# Fitting a nanobody to a helix-destabilizing protein

How do you cover a surface that is greasy and charged at once? On our target, a helix-destabilizing protein from Gammaproteobacteria, the site consists mostly of beta strands, where aromatic and aliphatic side chains lie among lysines, arginines and an aspartate. A binder has to shield the nonpolar parts from water without leaving buried charges unpaired.

The binder here is a 124-residue nanobody (VHH). All the structures and outcomes below are computed predictions, not experimental results.

Target sequence: MIRALVTGTLHNDPQARTSQNGKPFTTGKLKADATENGIVWVSLIGFQETGERLAALKAGQAISISGRAKLTAWLDKAGDPQAGLDVVIDELVTLRPKPKPKTEPAQAGFDDELTI

Starting nanobody: EVQLVESGGGVVQPGRSLRLSCAASGFTFSSYSMHWVRQAPGKGLEWIGNIDYGGSTDYNPSLKSLVTISRDDSTNTLYLQMNSLRAEDTAIYYCARPFEPYRSYPLIDSLGYWGKGTLVTVSS

In silico complex, binder last:
Amino acid sequence: MIRALVTGTLHNDPQARTSQNGKPFTTGKLKADATENGIVWVSLIGFQETGERLAALKAGQAISISGRAKLTAWLDKAGDPQAGLDVVIDELVTLRPKPKPKTEPAQAGFDDELTI
Amino acid sequence: EVQLVESGGGVVQPGRSLRLSCAASGFTFSSYSMHWVRQAPGKGLEWIGNIDYGGSTDYNPSLKSLVTISRDDSTNTLYLQMNSLRAEDTAIYYCARPFEPYRSYPLIDSLGYWGKGTLVTVSS
């Protein structure tokens, strides 16, 4: 099992969702600046209290998260290798309150169906 | 619209193997992790495993030696190979997809779209 601690900014407003069993959870996408490696996109899922705290946040807010992580790798449409990080968060800290971001980042390079 | 259609179920004898298929349409299949889940009669949902959009698989530890998940992105098809079937493997088998693309963490509670299932009965 891999655990990760990641600091970054929320790419979009987190989305509150309900599972088939009626269980609430929240999804988000975190933009982490890995200066020498460019941007790392981190997919977030939160349950229970952590999920509720994530759902209360907005795009552009700086947060630190930790939890169970899975690293993924694939080839994109151009055949270039890509990596992603998925984190099931069990801890979340807001670093400082920020207004909503002025500019929207480019759409993620994963897929033309990327849903925010 | 998102559609997931399982097939390949039926009655099989114990000790035999069976391959299930799930035909997917209405979305970019290659961008999504795909999951298999089963429900035995009178029981809750049991996660079998997944294969992510990069081709990596994760399995329920209790089933890992008995199952293999694969995908064919050119035909938008997900597969479940089951070996050495036992009576306790009798269940409805579902394929399922997360709400969002590029999600690979194997969480049953985050699956948004489900097929109708295919029944597998293991009986002598």
């Amino acid at each position: 099992m891999i655990r990760a601690l990641v600091t970054g900014t929320l790419h979009n407003d987190p989305q509150a969702r309900t599972s088939q069993n009626g269980k609430p959870f929240t999804t988000g996408k975190l933009k982490a600046d890995a200066t020498e490696n460019g941007i790392v996109w981190v997919s977030l899922i939160g349950f229970q209290e952590t999920g509720e705290r994530l759902a209360a946040l907005k795009a552009g807010q700086a947060i630190s998260i930790s939890g169970r992580a899975k690293l993924t790798a694939w080839l994109d449409k151009a055949g270039d290798p890509q990596a992603g990080l998925d984190v099931v968060i069990d801890e979340l800290v807001t670093l400082r309150p920020k207004p909503k971001p002025k500019t929207e980042p480019a759409q993620a390079g994963f897929d033309d169906e990327l849903t925010i | 619209e998102v559609q997931l259609v399982e097939s390949g179920g039926g009655v099989v004898q114990p000790g035999r193997s069976l391959r299930l298929s799930c035909a997917a349409s209405g979305f970019t299949f290659s961008s999504y992790s795909m999951h298999w889940v089963r429900q035995a009669p009178g029981k809750g949902l049991e996660w079998i495993g997944n294969i992510d959009y990069g081709g990596s698989t994760d399995y329920n530890p209790s089933l890992k030696s008995l199952v293999t998940i694969s995908r064919d992105d050119s035909t938008n098809t997900l597969y479940l190979q089951m070996n050495s079937l036992r009576a306790e493997d009798t269940a409805i088998y579902y394929c399922a997809r997360p709400f969002e693309p590029y999600r690979s963490y194997p969480l049953i509670d985050s699956l948004g779209y489900w097929g109708k299932g295919t029944l597998v009965t293991v009986s002598s």

Residues are numbered sequentially along each chain, without an antibody numbering scheme. The steps form a ranked series of variants, each built on and compared with the best design so far, called the template. Substitutions are always in the binder.

## CDR3 and the target's phenylalanines

Q: Would S110->L make the binder better?

A: Probably, yes. The variant ranks higher and becomes the template. Serine at this CDR3 position rests against target F25, while leucine reaches both F25 and I45. Covering more nonpolar surface plausibly outweighs the losses elsewhere: binder D58's salt bridge to target K70, and binder S104's hydrogen bonds to target K70 and D86.

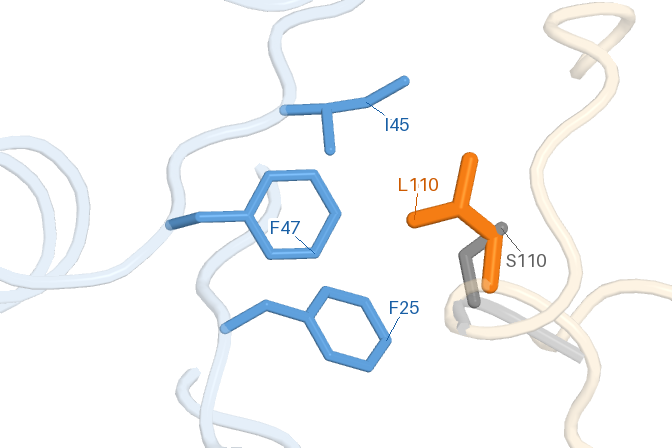
S110->L beside target F25, I45 and F47, with the old side chain in gray, the new one in orange and target residues in blue. Each close-up shows one of several predicted models, with close polar atoms joined by dashes; only those that persist from model to model count as bonds in the text.

Q: Is the D58->W/R103->Y variant predicted to be the better binder?

A: No, it is predicted to be far worse, with no reliable placement on the target. In the template, CDR2's D58 only grazes target K70, but CDR3's R103 contacts target T27 and S43, hydrogen-bonds to the backbone of G28 and L44, and pairs with D86. Either substitution, or both, could be responsible.

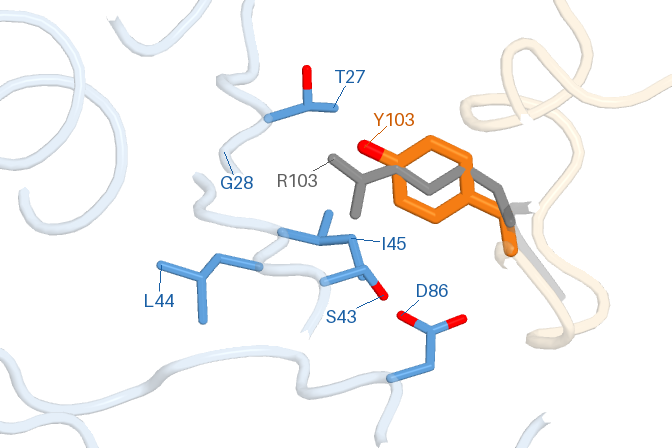
The R103->Y substitution among target T27, G28, S43, L44 and D86.

Q: Does D109->Y favor or disfavor predicted binding?

A: It strongly disfavors it in the model. Binder D109 lies against target S19 and F47 and forms a salt bridge with K23. Tyrosine removes the charge and adds bulk, either of which could explain why the variant finds no convincing fit.

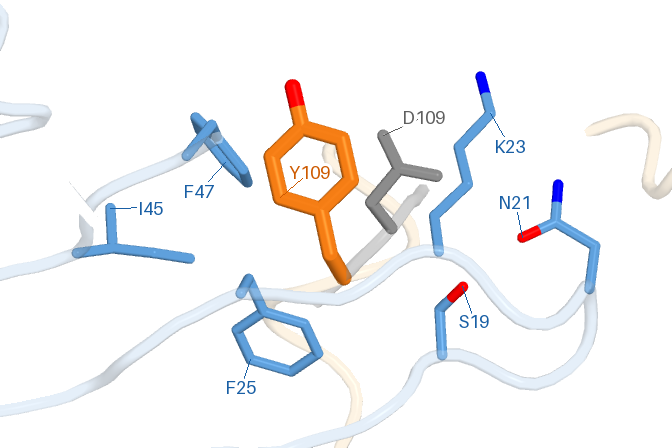
D109->Y near target S19, K23, F25 and F47.

Q: What is the expected impact of L107->F on binding strength?

A: Predicted binding strength decreases. The binder's leucine contacts target F47, and phenylalanine adds V88, but the salt bridge from binder D109 to target K23 disappears. The ring may nudge the loop enough to cost more than it gains.

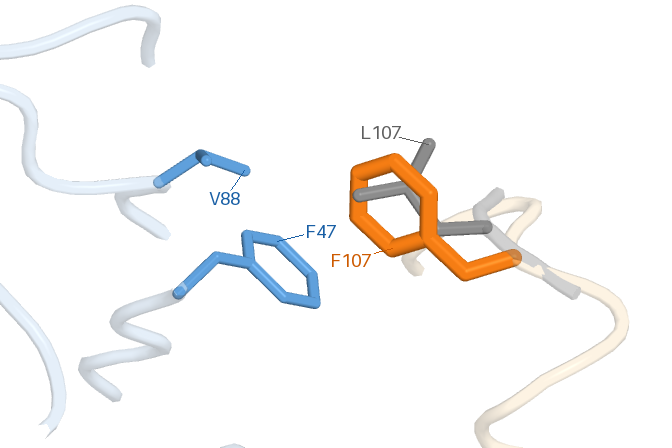
L107->F with target F47 and V88.

## CDR2 and the span of CDR3

Q: A basic question: what does G54->N do to modelled affinity?

A: It is predicted to reduce it sharply, leaving the binding geometry uncertain. This CDR2 glycine only skims target T72, A73 and W74. The loop, as built in this template, may lack room for a side chain or rely on glycine's backbone freedom.

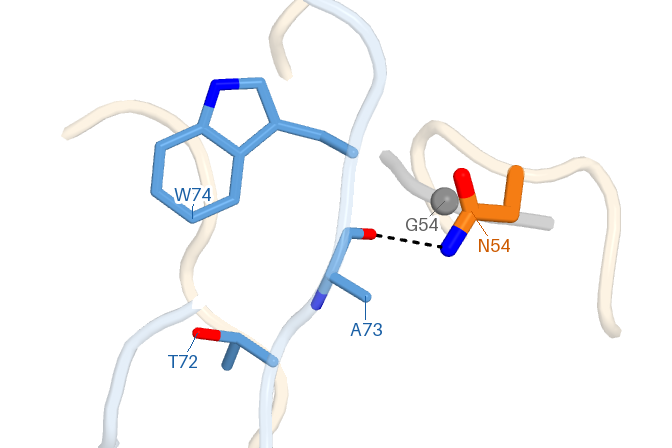
G54->N alongside target T72, A73 and W74.

Q: Does D109->K give better predicted affinity than the template has?

A: No, computed affinity is far poorer, and no dependable complex emerges. Where the binder's aspartate pairs with target K23, lysine would bring two positive charges together, a likely source of repulsion.

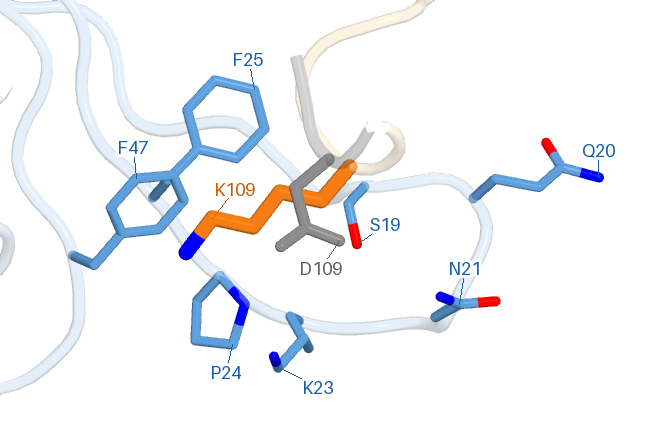
D109->K laid onto the template's pose, near target S19, K23 and F47.

Q: Would F99->L improve the binder?

A: Probably not; it looks far worse. The CDR3 phenylalanine lies against target R17 and F25, which leucine hardly reaches, and binder D52 also loses its salt bridge to target K70. A broad, flat ring seems suited to these neighbors, since it can stack with both arginine and other aromatics.

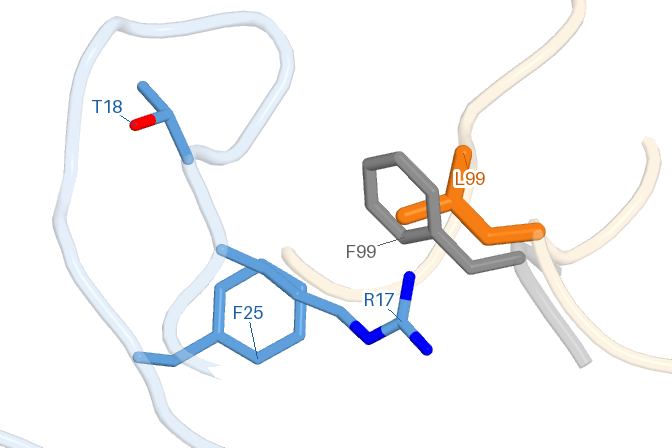
F99->L next to target R17, T18 and F25.

Q: Is the D109->A variant predicted to beat the template?

A: No, it is predicted to be worse. Alanine keeps the contact with target F47 but gives up S19 and the K23 salt bridge, while target K70 switches partners from binder D52 to D58. The drop is smaller than with tyrosine or lysine, suggesting that losing the acid costs something and that bulk or positive charge costs more.

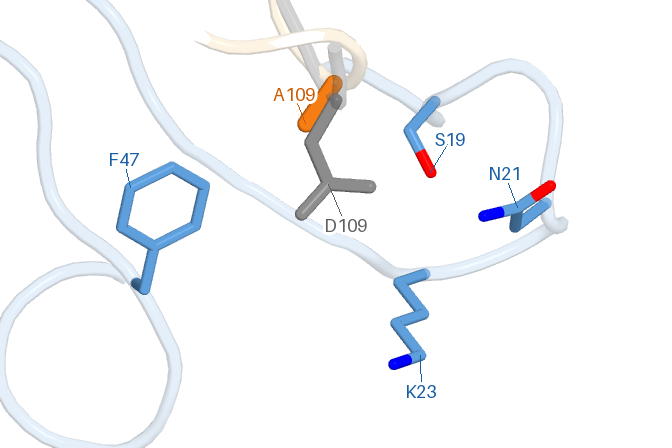
D109->A with target S19, N21, K23 and F47.

Q: Is P106->Q expected to favor or disfavor binding?

A: It is expected to disfavor binding heavily, and the variant cannot be placed with confidence. Binder P106 only brushes target K70, so contacts do not explain the result. Proline's rigid backbone may help shape CDR3.

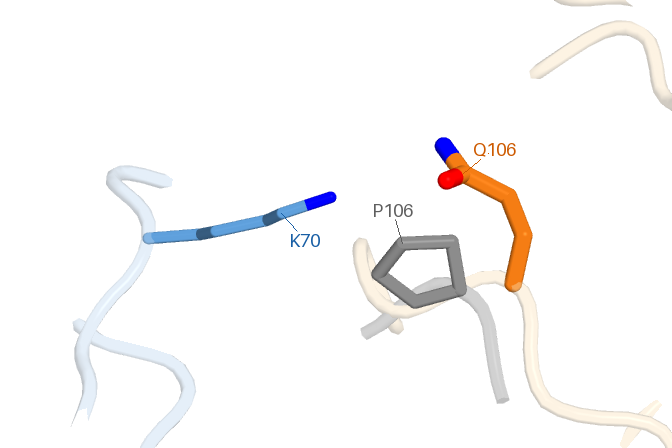
P106->Q beside target K70.

Q: How does R103->I affect computed binding strength?

A: Computed strength increases, and this variant becomes the template. The binder gives up arginine's hydrogen bonds to the target backbone and its salt bridge to target D86, while isoleucine settles against target S43 and I45. Binder S104 gains hydrogen bonds to target K70 and D86, and binder P106 closes onto K70, although binder E100 loses its packing against target R17. A compact nonpolar side chain may let the neighboring loop seat better.

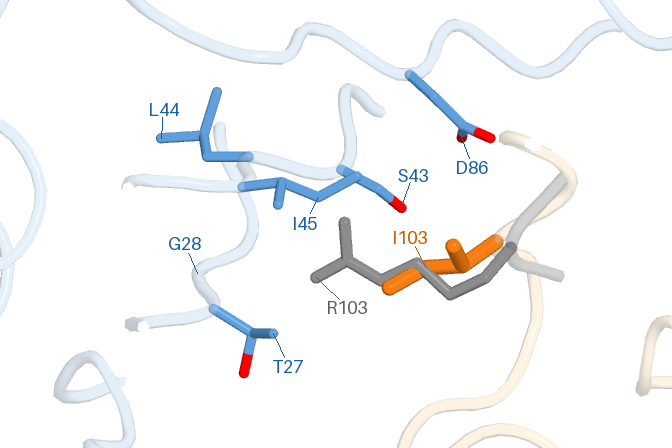
R103->I among target T27, S43, I45 and D86.

## Around target W74, F47 and R17

Q: Put simply, what does G54->L do to predicted affinity?

A: It greatly reduces it in the model, which gives no trustworthy bound arrangement. Like asparagine, leucine adds a side chain where glycine lightly meets target T72, A73 and W74. Polar and nonpolar replacements fare alike here, which points to crowding or loop shape in this template.

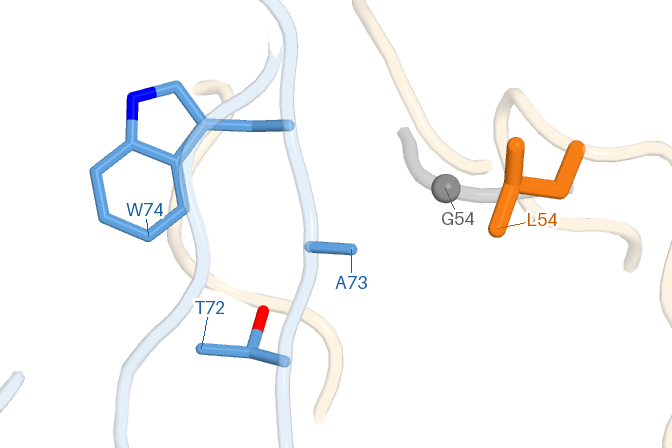
G54->L alongside target T72, A73 and W74.

Q: Does Y53->F/L107->N improve on the template's expected affinity?

A: No, expected affinity is far poorer, and the binder's position becomes unclear. Binder Y53, which lies on target T72 and W74, loses its hydroxyl, while binder L107, which lies on target F47, turns polar. The latter is the larger chemical change, but this step cannot separate their effects.

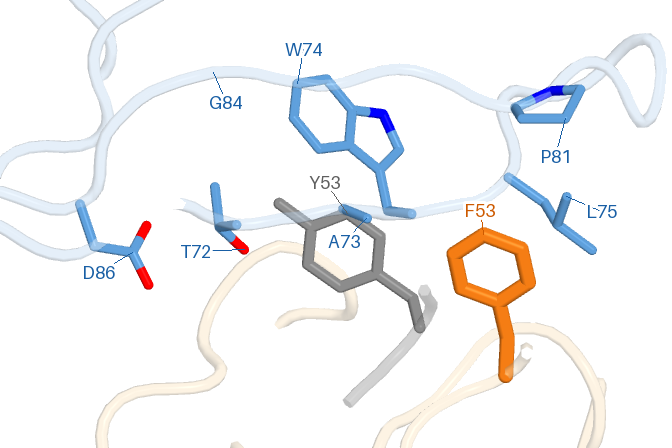
The Y53->F substitution near target T72, W74 and L75.

Q: Would F99->M make a better binder?

A: Probably not; it looks far worse, with no well-defined complex. Methionine is nonpolar but flexible, and it offers target R17 and F25 no ring. Together with the leucine variant, this suggests that greasiness alone is insufficient.

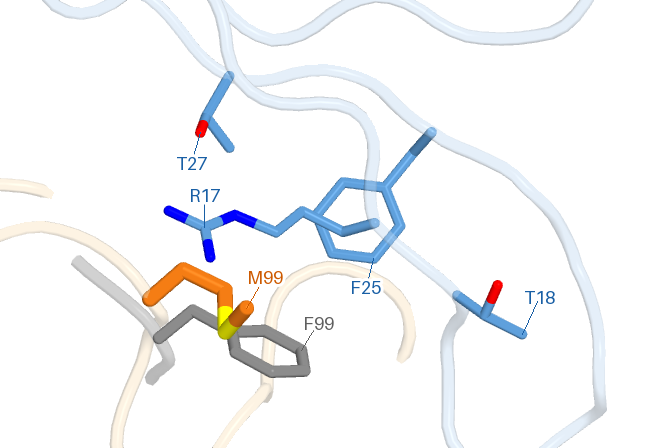
F99->M next to target R17, F25 and T27.

Q: Is the F99->D variant predicted to bind better?

A: No, it is predicted to bind far worse. Aspartate could in principle pair with target R17, yet no credible docking results. It offers target F25 little surface, and binder E100 already supplies an acid in this area. Again, the missing ring is the likely problem.

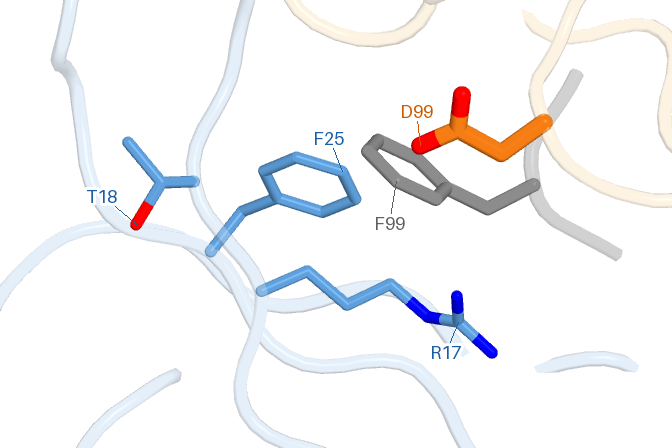
F99->D with target R17, T18 and F25.

Q: Does I108->D work for or against binding in the model?

A: It works strongly against predicted binding, leaving the complex unresolved. Binder I108 has no consistent contact with the target, so the interface offers no direct explanation. It may support CDR3 from within, where a charge would be hard to accommodate.

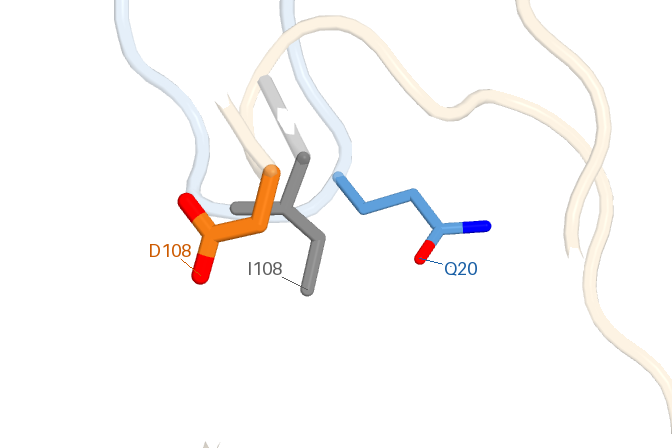
I108->D shown with target Q20.

## The K70 to L75 strand and the F25 patch of the target

Q: What impact does Y53->V/G54->T have on modelled binding strength?

A: Modelled strength increases, and both substitutions enter the template. Tyrosine sits on target T72 and W74, whereas valine covers W74 and L75. The new threonine only grazes target A73 and P81.

The effects extend to CDR3, where binder Y102 moves its backbone hydrogen bond from target S43 to T72. Target K70 loses its salt bridge with binder D52 and its packing with binder S104. The smaller valine may let both loops resettle and make room at position 54, but this step alone credits neither substitution.

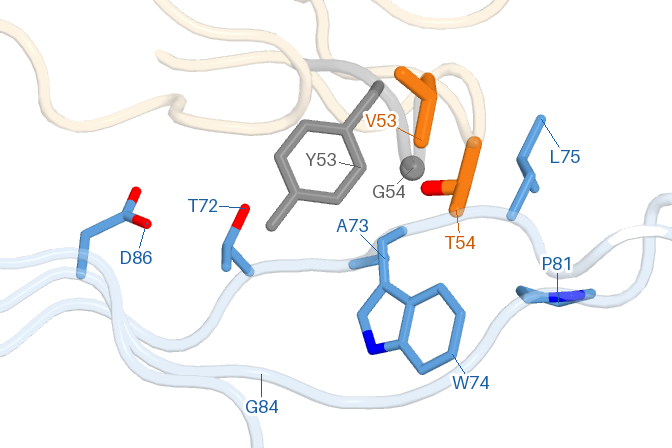
Y53->V/G54->T near target T72, A73, W74, L75 and P81.

Q: In plain terms, what does S104->R do to computed affinity?

A: It lowers predicted affinity a great deal. The binder's serine hydrogen-bonds to target K70 and T72. Arginine loses those bonds and simply leans on T72, keeping the backbone bond to target D86, while binder P106 loses its packing on K70. New links from binder D58 to target K70 and binder D109 to target S19 do not compensate. A long, positive side chain probably fits poorly beside that lysine.

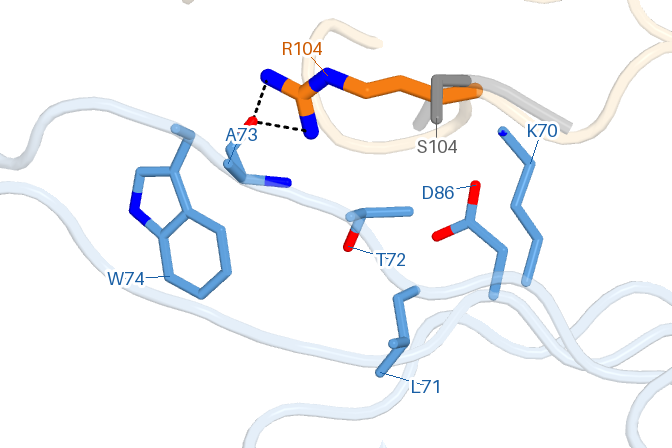
S104->R among target K70, T72, W74 and D86.

Q: Does L110->D offer better predicted affinity than the template?

A: No, predicted affinity is far poorer, with no clear binding mode. The binder's leucine covers target F25 and I45, and aspartate would press a charge against that nonpolar patch. The likely cost of shedding its water fits the advantage leucine also holds over serine.

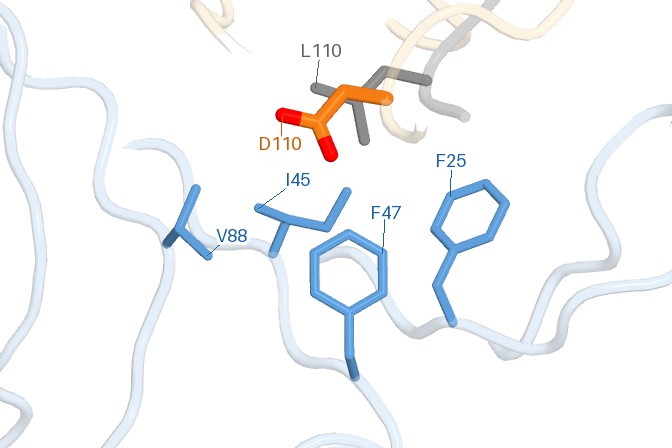
L110->D beside target F25, I45, F47 and V88.

Q: Would V53->Y make the binder better?

A: Probably not; it looks far worse, so valine stays. Tyrosine keeps target W74 and L75 and adds A73, while binder S104 trades a hydrogen bond to target K70 for one to D86. This step isolates position 53: with T54 present, valine is strongly preferred despite touching less of the target. Tyrosine and threonine may crowd the loop when combined.

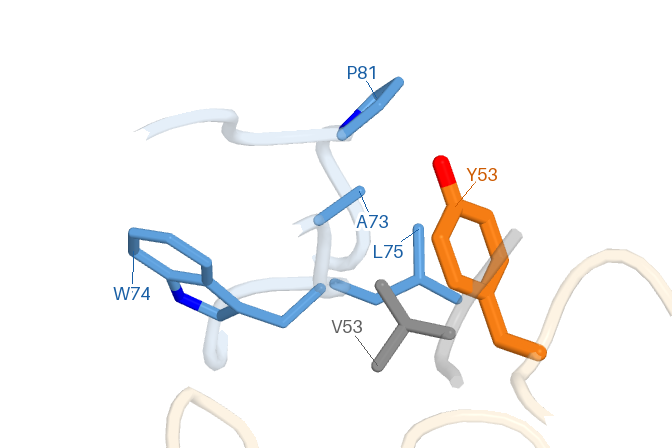
V53->Y near target A73, W74, L75 and P81.

## The whole interface

The best design carries Y53->V/G54->T/R103->I/S110->L. It ranks far above the starting nanobody, and its interface is predicted with confidence.

Final sequence: EVQLVESGGGVVQPGRSLRLSCAASGFTFSSYSMHWVRQAPGKGLEWIGNIDVTGSTDYNPSLKSLVTISRDDSTNTLYLQMNSLRAEDTAIYYCARPFEPYISYPLIDLLGYWGKGTLVTVSS

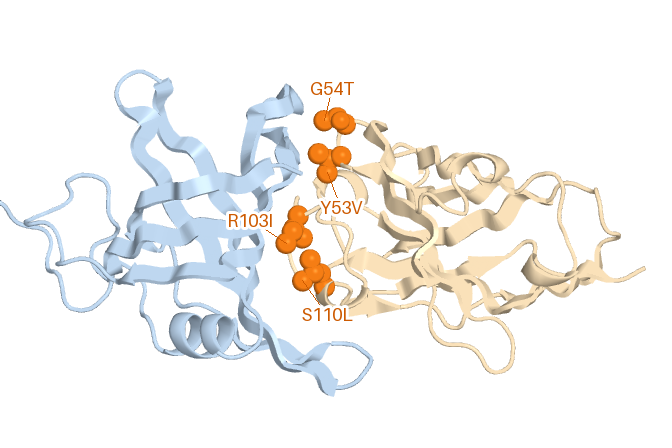
The final complex, with the target in pale blue, the binder in pale orange and side chains that differ from the start as orange spheres.

The predictions favor a binder whose CDR3 carries most of the interface. Its nonpolar contacts call for an aromatic ring at 99 against target R17 and F25, and aliphatic side chains at 103, 107 and 110 over target I45, F47 and F25. Binder Y102 on target W74 and L75, and binder Y105 across the strands around target D86, also look central, though neither is varied here.

Among the polar contacts, the predictions favor an acid at binder 109 facing target K23, and a small hydrogen-bonding residue at 104 for target K70 and T72. Binder E100 pairs with target R17 and framework W114 rests on target Q20, both untested. In CDR2, the preferred combination is valine at 53 with threonine at 54, although threonine's own benefit is unknown.

The predictions argue against removing the binder's ring at 99 or acid at 109, and against phenylalanine at 107, arginine at 104, aspartate at 110, or a side chain at 54 while tyrosine occupies 53. They also favor keeping binder P106 and I108, which touch little or none of the target but may hold the loop in the shape this surface needs.